# Mutational analysis of a minibinder against an AsnC/Lrp ligand-binding domain

The target is an AsnC/Lrp transcription regulator ligand-binding domain-containing protein from the Terrabacteria group.

Target sequence: MRATSRGPDSSPPNSLAMAEAAYLLIALDRSTPMAVAREVRKVPGVVDAHVTMGDFDVIALVEHVETKGFPTVAAAVQRIEGVSKVVTCVVVNP

Starting binder sequence: MKKAVVLTKDGKLLVFVLAEDGKVVIVEADSKKEEAAALKYAEKLASMSKEELKKLLGSSGEKELEFEGIKFLVRLAEANS

Folding the sequences together gives this model.
Amino acid sequence: MRATSRGPDSSPPNSLAMAEAAYLLIALDRSTPMAVAREVRKVPGVVDAHVTMGDFDVIALVEHVETKGFPTVAAAVQRIEGVSKVVTCVVVNP
Amino acid sequence: MKKAVVLTKDGKLLVFVLAEDGKVVIVEADSKKEEAAALKYAEKLASMSKEELKKLLGSSGEKELEFEGIKFLVRLAEANS
């Protein structure tokens, strides 16, 4: 479906379902961060993933219909070869 | 405190500072040129209590704030899946 092509600002019927976001801070056991970021992007729920500098090697943005889904995404990321730690950072809404 | 810095495809800089109590401060800057100031601000914010941060950010949970003459978008997250 080519981005639906339905008027870009029309009220989407499911707008209230995609409100939850988290960041995964991912540490590697000395693997190549670009290859791991590529694998992380394949995990369902991951919107995008980036190589980072600092105490972590990859950061992923995750979106899910509810916060209960974030542990499943984090577990899938943890199973990727080279991943040593995943910290799930759930965005706080007011 | 643990830190992470990422440059996005749009050229914006995201700085993450994770406090030991699980607070995560996210500071977004317009470019890599602001990296040092963004890190300094993120560390300062991460040292604040959660109550002080919520007062600063208000009801929206993210806010454009100014530090050392530079505007940053600031967001709060919790590290405790």

All structures and effects on binding are computational predictions, not measurements.

## Val6→Thr + Ser59→Glu

In the starting binder, the initial reference, Val6 of the first strand packs against target His50 and Thr52, while loop residue Ser59 grazes target Pro94. The mutations are predicted to be tolerated, and the reference stands. Thr6 forms a backbone hydrogen bond with target Met53, and binder Lys3 replaces Lys2 against target Asp55, suggesting that the strand can slip by one residue at little cost.

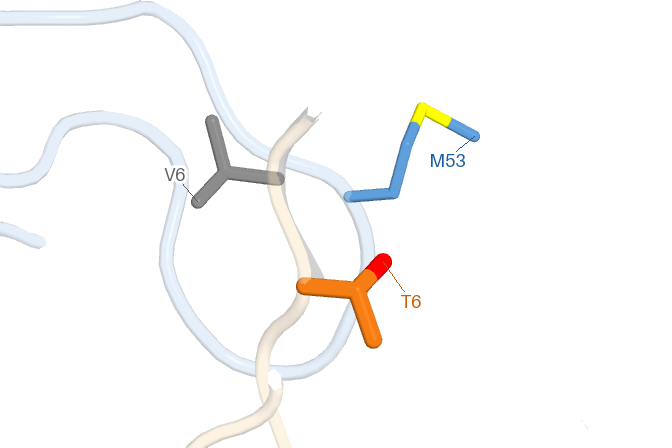
Val6→Thr (old side chain gray, new orange) beside target Met53 (blue), with the old binder laid onto the new pose. Here and below, any dashes link polar atoms that lie close in one sampled model; the text counts only contacts that most of the models share.

## Ala4→Lys + Leu76→Phe + Ala77→Thr

Ala4 lies loosely against target Thr52, Met53, Phe56 and Ile59. On the fifth strand, Leu76 packs and pairs backbones with target Val92, and Ala77 rests on target Cys89. This mutant is predicted to bind far worse. Lys4 bonds to target Asp55 and Thr77 to the target Val90 backbone, but Phe76 only brushes Val92, so weakened strand pairing may be responsible.

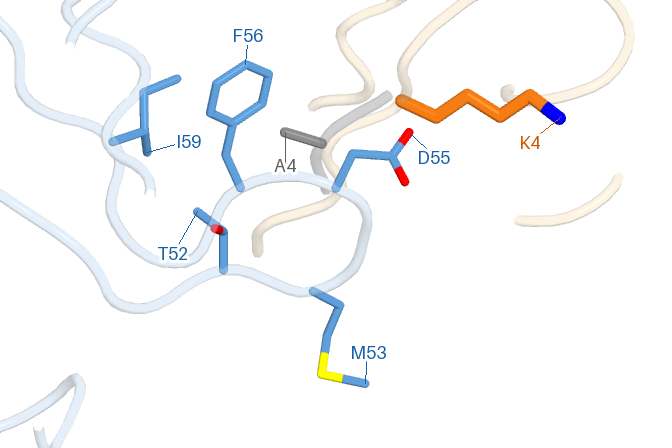
Ala4→Lys near target Thr52, Met53, Asp55, Phe56 and Ile59.

## Lys2→Trp + Phe16→Tyr

Lys2, in the N-terminal loop, contacts target Asp55 and Phe56, while second-strand Phe16 covers target Tyr23, Leu25 and Ile59. The pair is predicted to impair binding severely. No reliable pose emerges. A hydroxyl may be unwelcome on this hydrophobic patch, though the bulky tryptophan could equally be at fault.

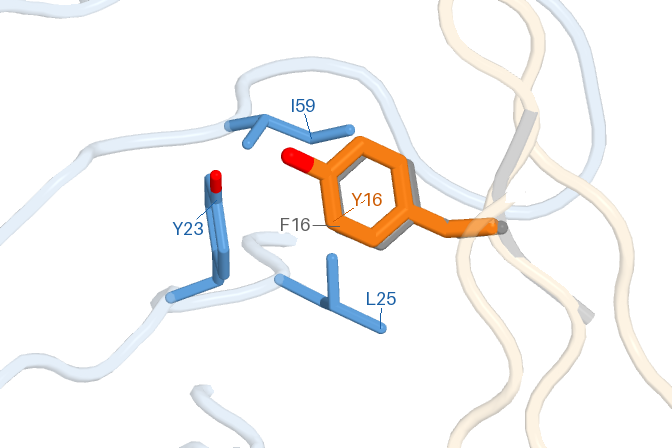
Phe16→Tyr, laid onto the reference pose, with target Tyr23, Leu25 and Ile59.

## Phe16→Ile + Ala77→Val

Phe16 and Ala77 contact the target's Leu25 patch and Cys89, respectively. Replacing both is predicted to be highly damaging. The mutant cannot be placed confidently; both new side chains branch close to the backbone and may fit poorly against the target's sheet.

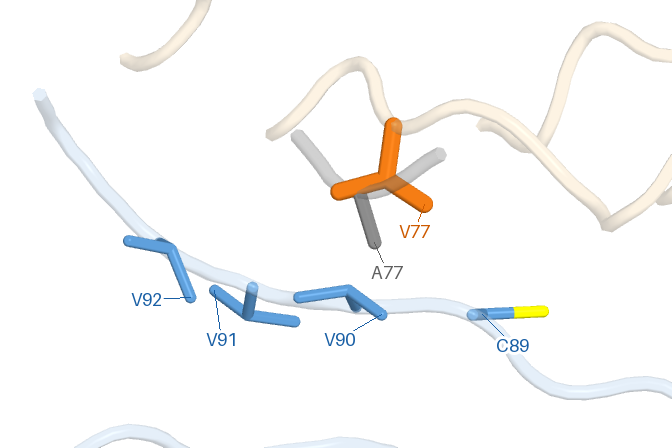
Ala77→Val beside target Cys89 through Val92.

## Val6→Ile + Gly61→Glu + Ala77→Val

Val6 meets target His50 and Thr52, loop residue Gly61 skims target Val92 and Pro94, and Ala77 faces target Cys89. The combination is predicted to destabilize the complex greatly. Without a dependable pose the cause is uncertain, although the recurrence of Val77 casts suspicion on it.

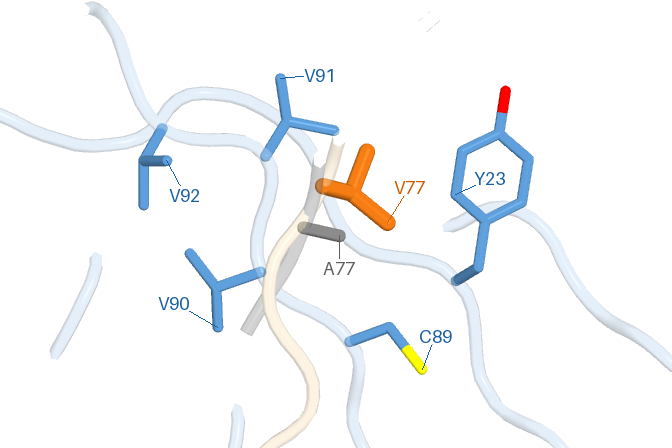
Ala77→Val with target Tyr23 and Cys89 through Val92.

## Lys9→His + Glu78→Phe

First-strand Lys9 forms a salt bridge with target Asp48. Glu78 pairs with the backbone of target Val90 and packs on Val92. Binding is predicted to be much worse. The arrangement of the chains becomes uncertain, and the loss of the lysine's charge cannot be separated from the added aromatic bulk.

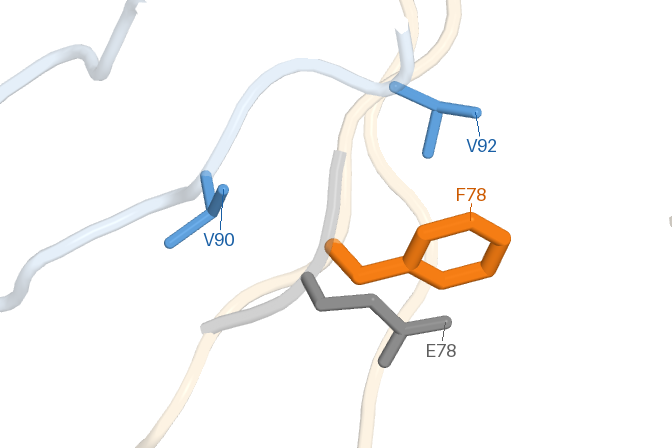
Glu78→Phe next to target Val90 and Val92.

## Ala4→Ile + Leu76→Tyr

Ala4 makes only glancing contacts around target Met53, whereas Leu76 is paired with target Val92. These mutations are predicted to improve binding, and the mutant becomes the reference. Ile4 hydrogen-bonds to target Asp55 through its backbone, binder Val5 reaches target Leu25, and Tyr76 preserves the Val92 contacts. The Asp55 pairing also appears in unimproved mutants, so it cannot alone explain the gain. Both new residues favor β-structure and may steady the two strands.

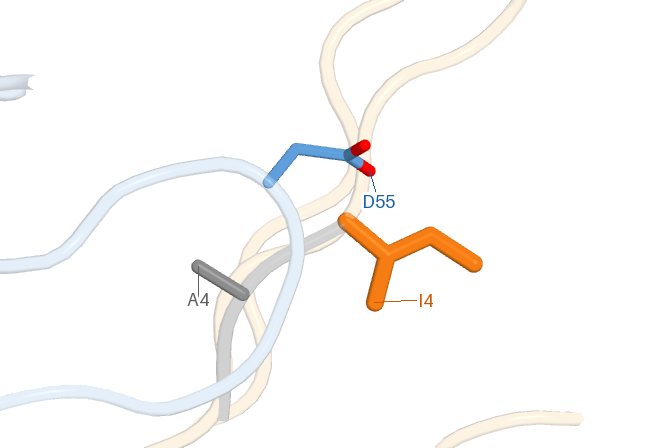
Ala4→Ile at target Asp55, with the old binder laid onto the new pose.

## Leu7→Tyr + Leu14→Arg

Leu7 packs against target His50, Thr52 and Ile59; second-strand Leu14 has no persistent target contact. The mutant is predicted to bind far worse. Tyr7 lies on target Met53 instead, Arg14 grazes target Tyr23, and Ile4 loses its pairing with Asp55. The first strand appears displaced, perhaps because the site accommodates a hydroxyl poorly.

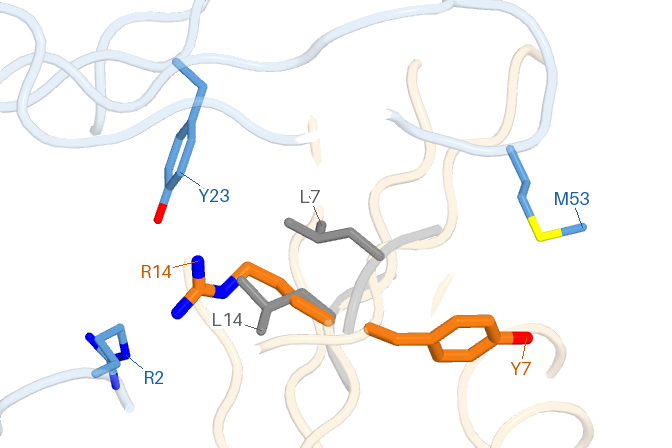
Leu7→Tyr + Leu14→Arg with target Arg2, Tyr23 and Met53, the old binder laid onto the new pose.

## Val5→Tyr + Asn80→Gln

Val5 sits among target Leu25, Thr52 and Phe56, and Asn80, in the C-terminal loop, pairs with the target Thr88 backbone. Together the mutations are predicted to be strongly damaging. Gln80 keeps its bond and adds packing on target Val90, but Tyr5 shifts to target Phe56 and Ile59, and Ile4 releases Asp55. The ring probably disturbs the strand more than new salt bridges to target Asp48 and Asp55 can offset.

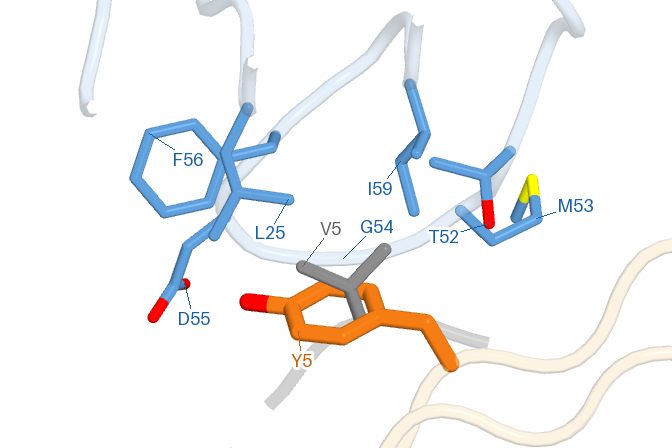
Val5→Tyr amid target Leu25, Thr52, Phe56 and Ile59.

## Val5→Ala + Ala77→Val + Ala79→Glu

Val5 contacts target Leu25, Thr52 and Phe56, Ala77 touches target Cys89, and Ala79 lies lightly along target Val87 to Cys89. A large destabilization of the complex is predicted. Ala5 loses Leu25 and Thr52, Val77 moves to target Val91, Glu79 meets the nonpolar Val87, and Tyr76 detaches from target Val92. Both binding strands seem compromised.

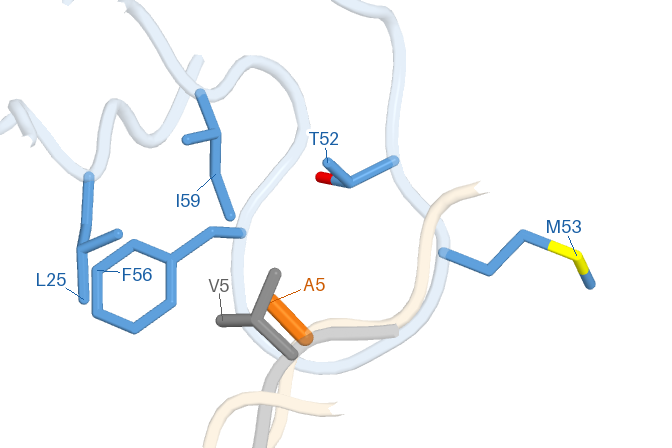
Val5→Ala with target Leu25, Thr52, Met53, Phe56 and Ile59.

## Leu7→Met + Ala77→Val

Leu7 occupies the target's His50, Thr52 and Ile59 site, and Ala77 lies on target Cys89. The pair is predicted to impair binding markedly. Met7 retains all of leucine's partners, whereas Val77 again moves to target Val91 and Tyr76 again loses Val92. This suggests that extra bulk at position 77 pries the paired strands apart.

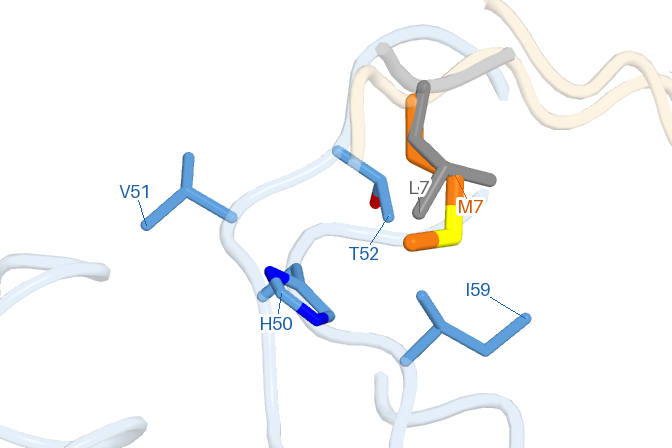
Leu7→Met against target His50, Val51, Thr52 and Ile59.

## Ala77→Leu + Ala79→Pro

Both alanines face the target strand running from Val87 to Cys89. This mutant is predicted to bind far worse. It has no trustworthy pose. Leucine may crowd the interface, while proline lacks an amide hydrogen and generally disrupts β-strands.

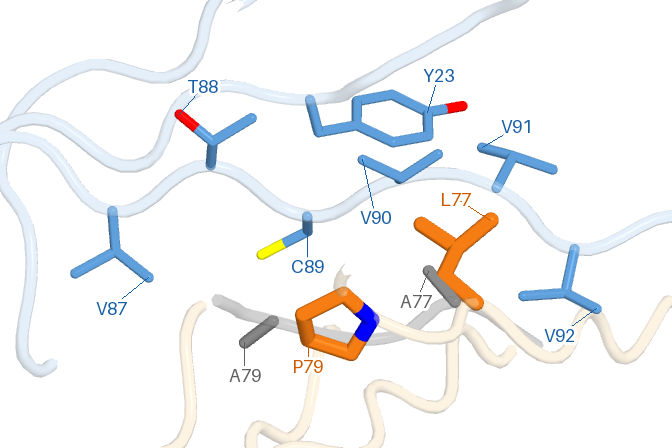
Ala77→Leu + Ala79→Pro, laid onto the reference pose, with target Tyr23 and Val87 through Val92.

## Lys3→Asn + Val6→Ile + Ala79→Lys

Lys3 packs on target Asp55 and Phe56, Val6 pairs with the target Met53 backbone, and Ala79 sits near target Val87. The set is predicted to impair binding, though less drastically than the preceding mutant. The binder shifts: Asn3 makes no lasting contact, Ile6 moves to target Tyr23, Lys79 packs on Val87, and Ile4 leaves Asp55. Loss of the first strand's anchoring is a plausible cause.

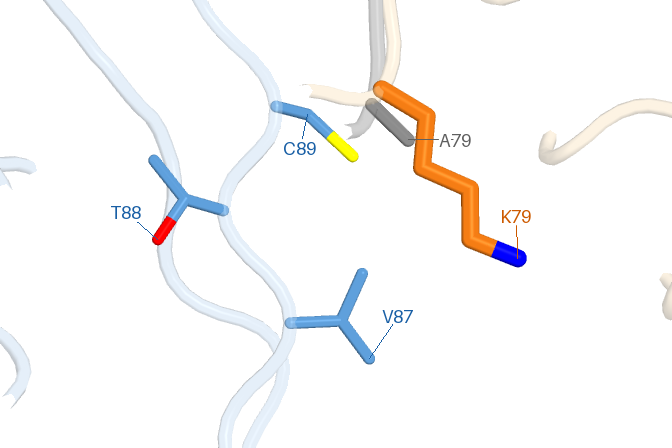
Ala79→Lys beside target Val87, Thr88 and Cys89.

## Tyr41→Phe + Lys54→Arg

Tyr41 and Lys54, in the binder's first and second helices, make no steady contact with the target. The mutations are predicted to be advantageous, and both enter the reference. Phe41 stays off the interface, but Arg54 packs on target Pro94, joined by binder Leu53 and Leu57, while binder Gly61 bonds to target Asn93. Enclosing the target's C-terminus probably helps, although an indirect contribution from Phe41 remains possible.

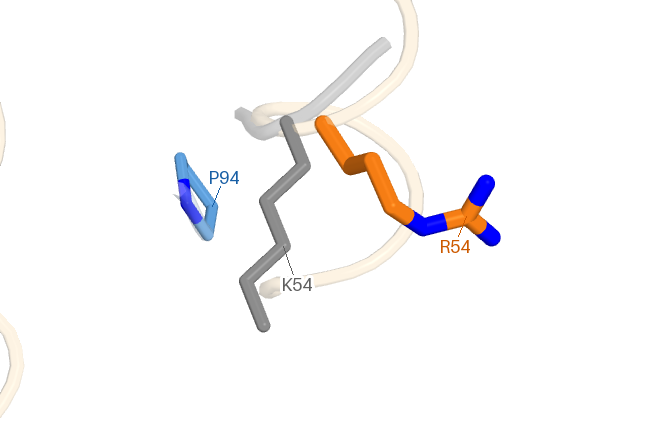
Lys54→Arg at target Pro94.

## Leu7→Phe + Phe16→Leu + Asn80→Gln

Leu7 contacts target His50, Thr52 and Ile59, Phe16 now covers target Tyr23 and Ile59, and Asn80 pairs with target Thr88. This combination is predicted to stabilize the complex and becomes the reference. Phe7 keeps the same partners, Leu16 settles on target Leu25, and Gln80 adds packing on target Thr88 and Val90. The larger residue at 7 and smaller one at 16 may complement each other. Gln80 also occurs in a damaging mutant, and no single mutation can be credited.

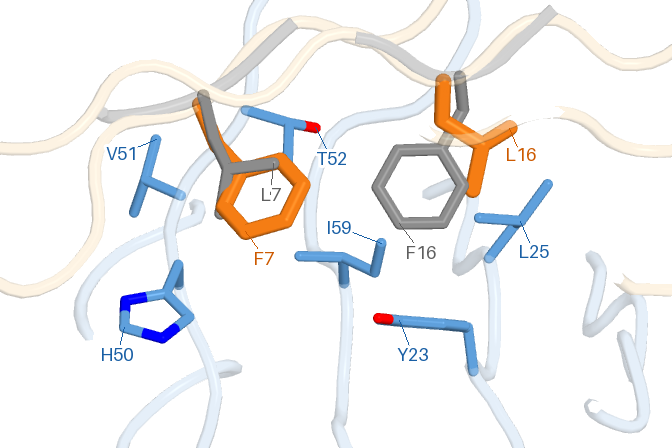
Leu7→Phe + Phe16→Leu against target Tyr23, Leu25, His50, Thr52 and Ile59.

## Tyr76→Met + Ala77→Leu

Tyr76 now spans target Val92, Asn93 and Pro94, and Ala77 fits against target Cys89 and Val91. The mutant is predicted to bind much worse. Leu77 reaches more target residues, including Tyr23 and Val90, yet Met76 loses the Val92 backbone bond and the second helix's Leu53 and Leu57 leave Pro94. The added packing apparently comes at the expense of strand pairing.

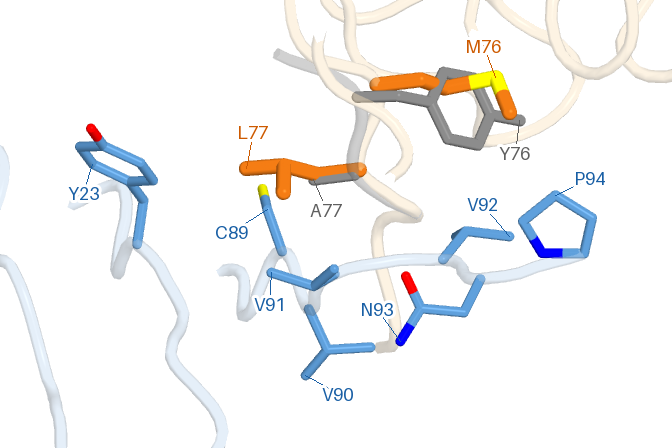
Tyr76→Met + Ala77→Leu along target Cys89 through Pro94, with Tyr23.

## Leu18→Glu + Tyr76→Arg

Second-strand Leu18 lightly touches target Leu25 and Val87, while Tyr76 covers the target's last three residues. These mutations are predicted to be severely damaging. Arg76 maintains the Val92 pairing but loses Asn93 and Pro94, and binder Leu53 and Arg54 also release Pro94. The tyrosine ring may organize this cluster, though placing Glu18 near hydrophobic residues could also be costly.

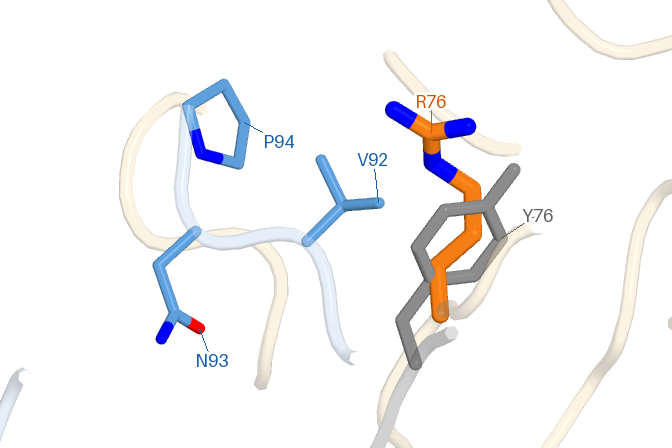
Tyr76→Arg beside target Val92, Asn93 and Pro94.

## The final design and the target's preferences

The best design carries Ala4→Ile + Leu7→Phe + Phe16→Leu + Tyr41→Phe + Lys54→Arg + Leu76→Tyr + Asn80→Gln. It is predicted to bind far better than the starting binder, with a confidently modelled interface.

Final binder sequence: MKKIVVFTKDGKLLVLVLAEDGKVVIVEADSKKEEAAALKFAEKLASMSKEELRKLLGSSGEKELEFEGIKFLVRYAEAQS

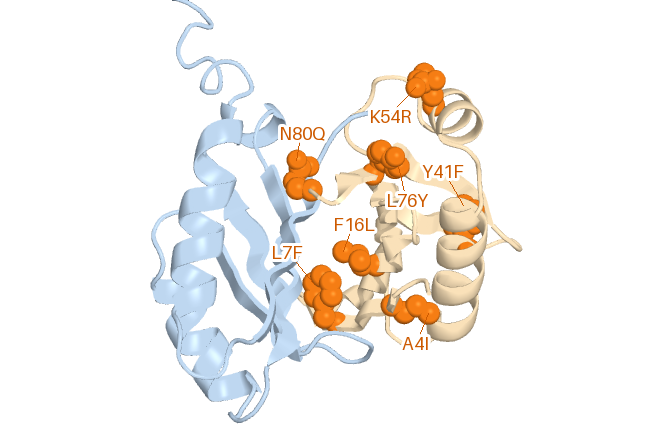
The final complex, with the target pale blue, the binder pale orange and side chains that differ from the start as orange spheres.

The predictions favor a binder that pairs with two stretches of target backbone: binder positions 4 and 6 with target Asp55 and Met53, and positions 76, 78 and 80 with target Val92, Val90 and Thr88. Hydrophobic side chains fill the surface between them, with valine at 5 against target Thr52 and Phe56, phenylalanine at 7 against His50, Thr52 and Ile59, and leucine at 16 against Leu25. Binder Val24 and Ile26 cover target Cys89 and Tyr23. At the edges, the favored arrangement has Lys3 beside target Asp55, Gln80 on Val90, and Tyr76, Arg54 and the neighboring helix leucines around Pro94.

The most consistent feature to avoid is bulk at binder position 77, since every mutant that replaces this alanine is predicted to bind far worse. Replacing Val5, Ala79 or Tyr76, or placing tyrosine at 7 or 16, is also disfavored. Because mutations always occur in combination, these preferences are inferences, but they suggest that added contacts help only while both strand pairings remain intact.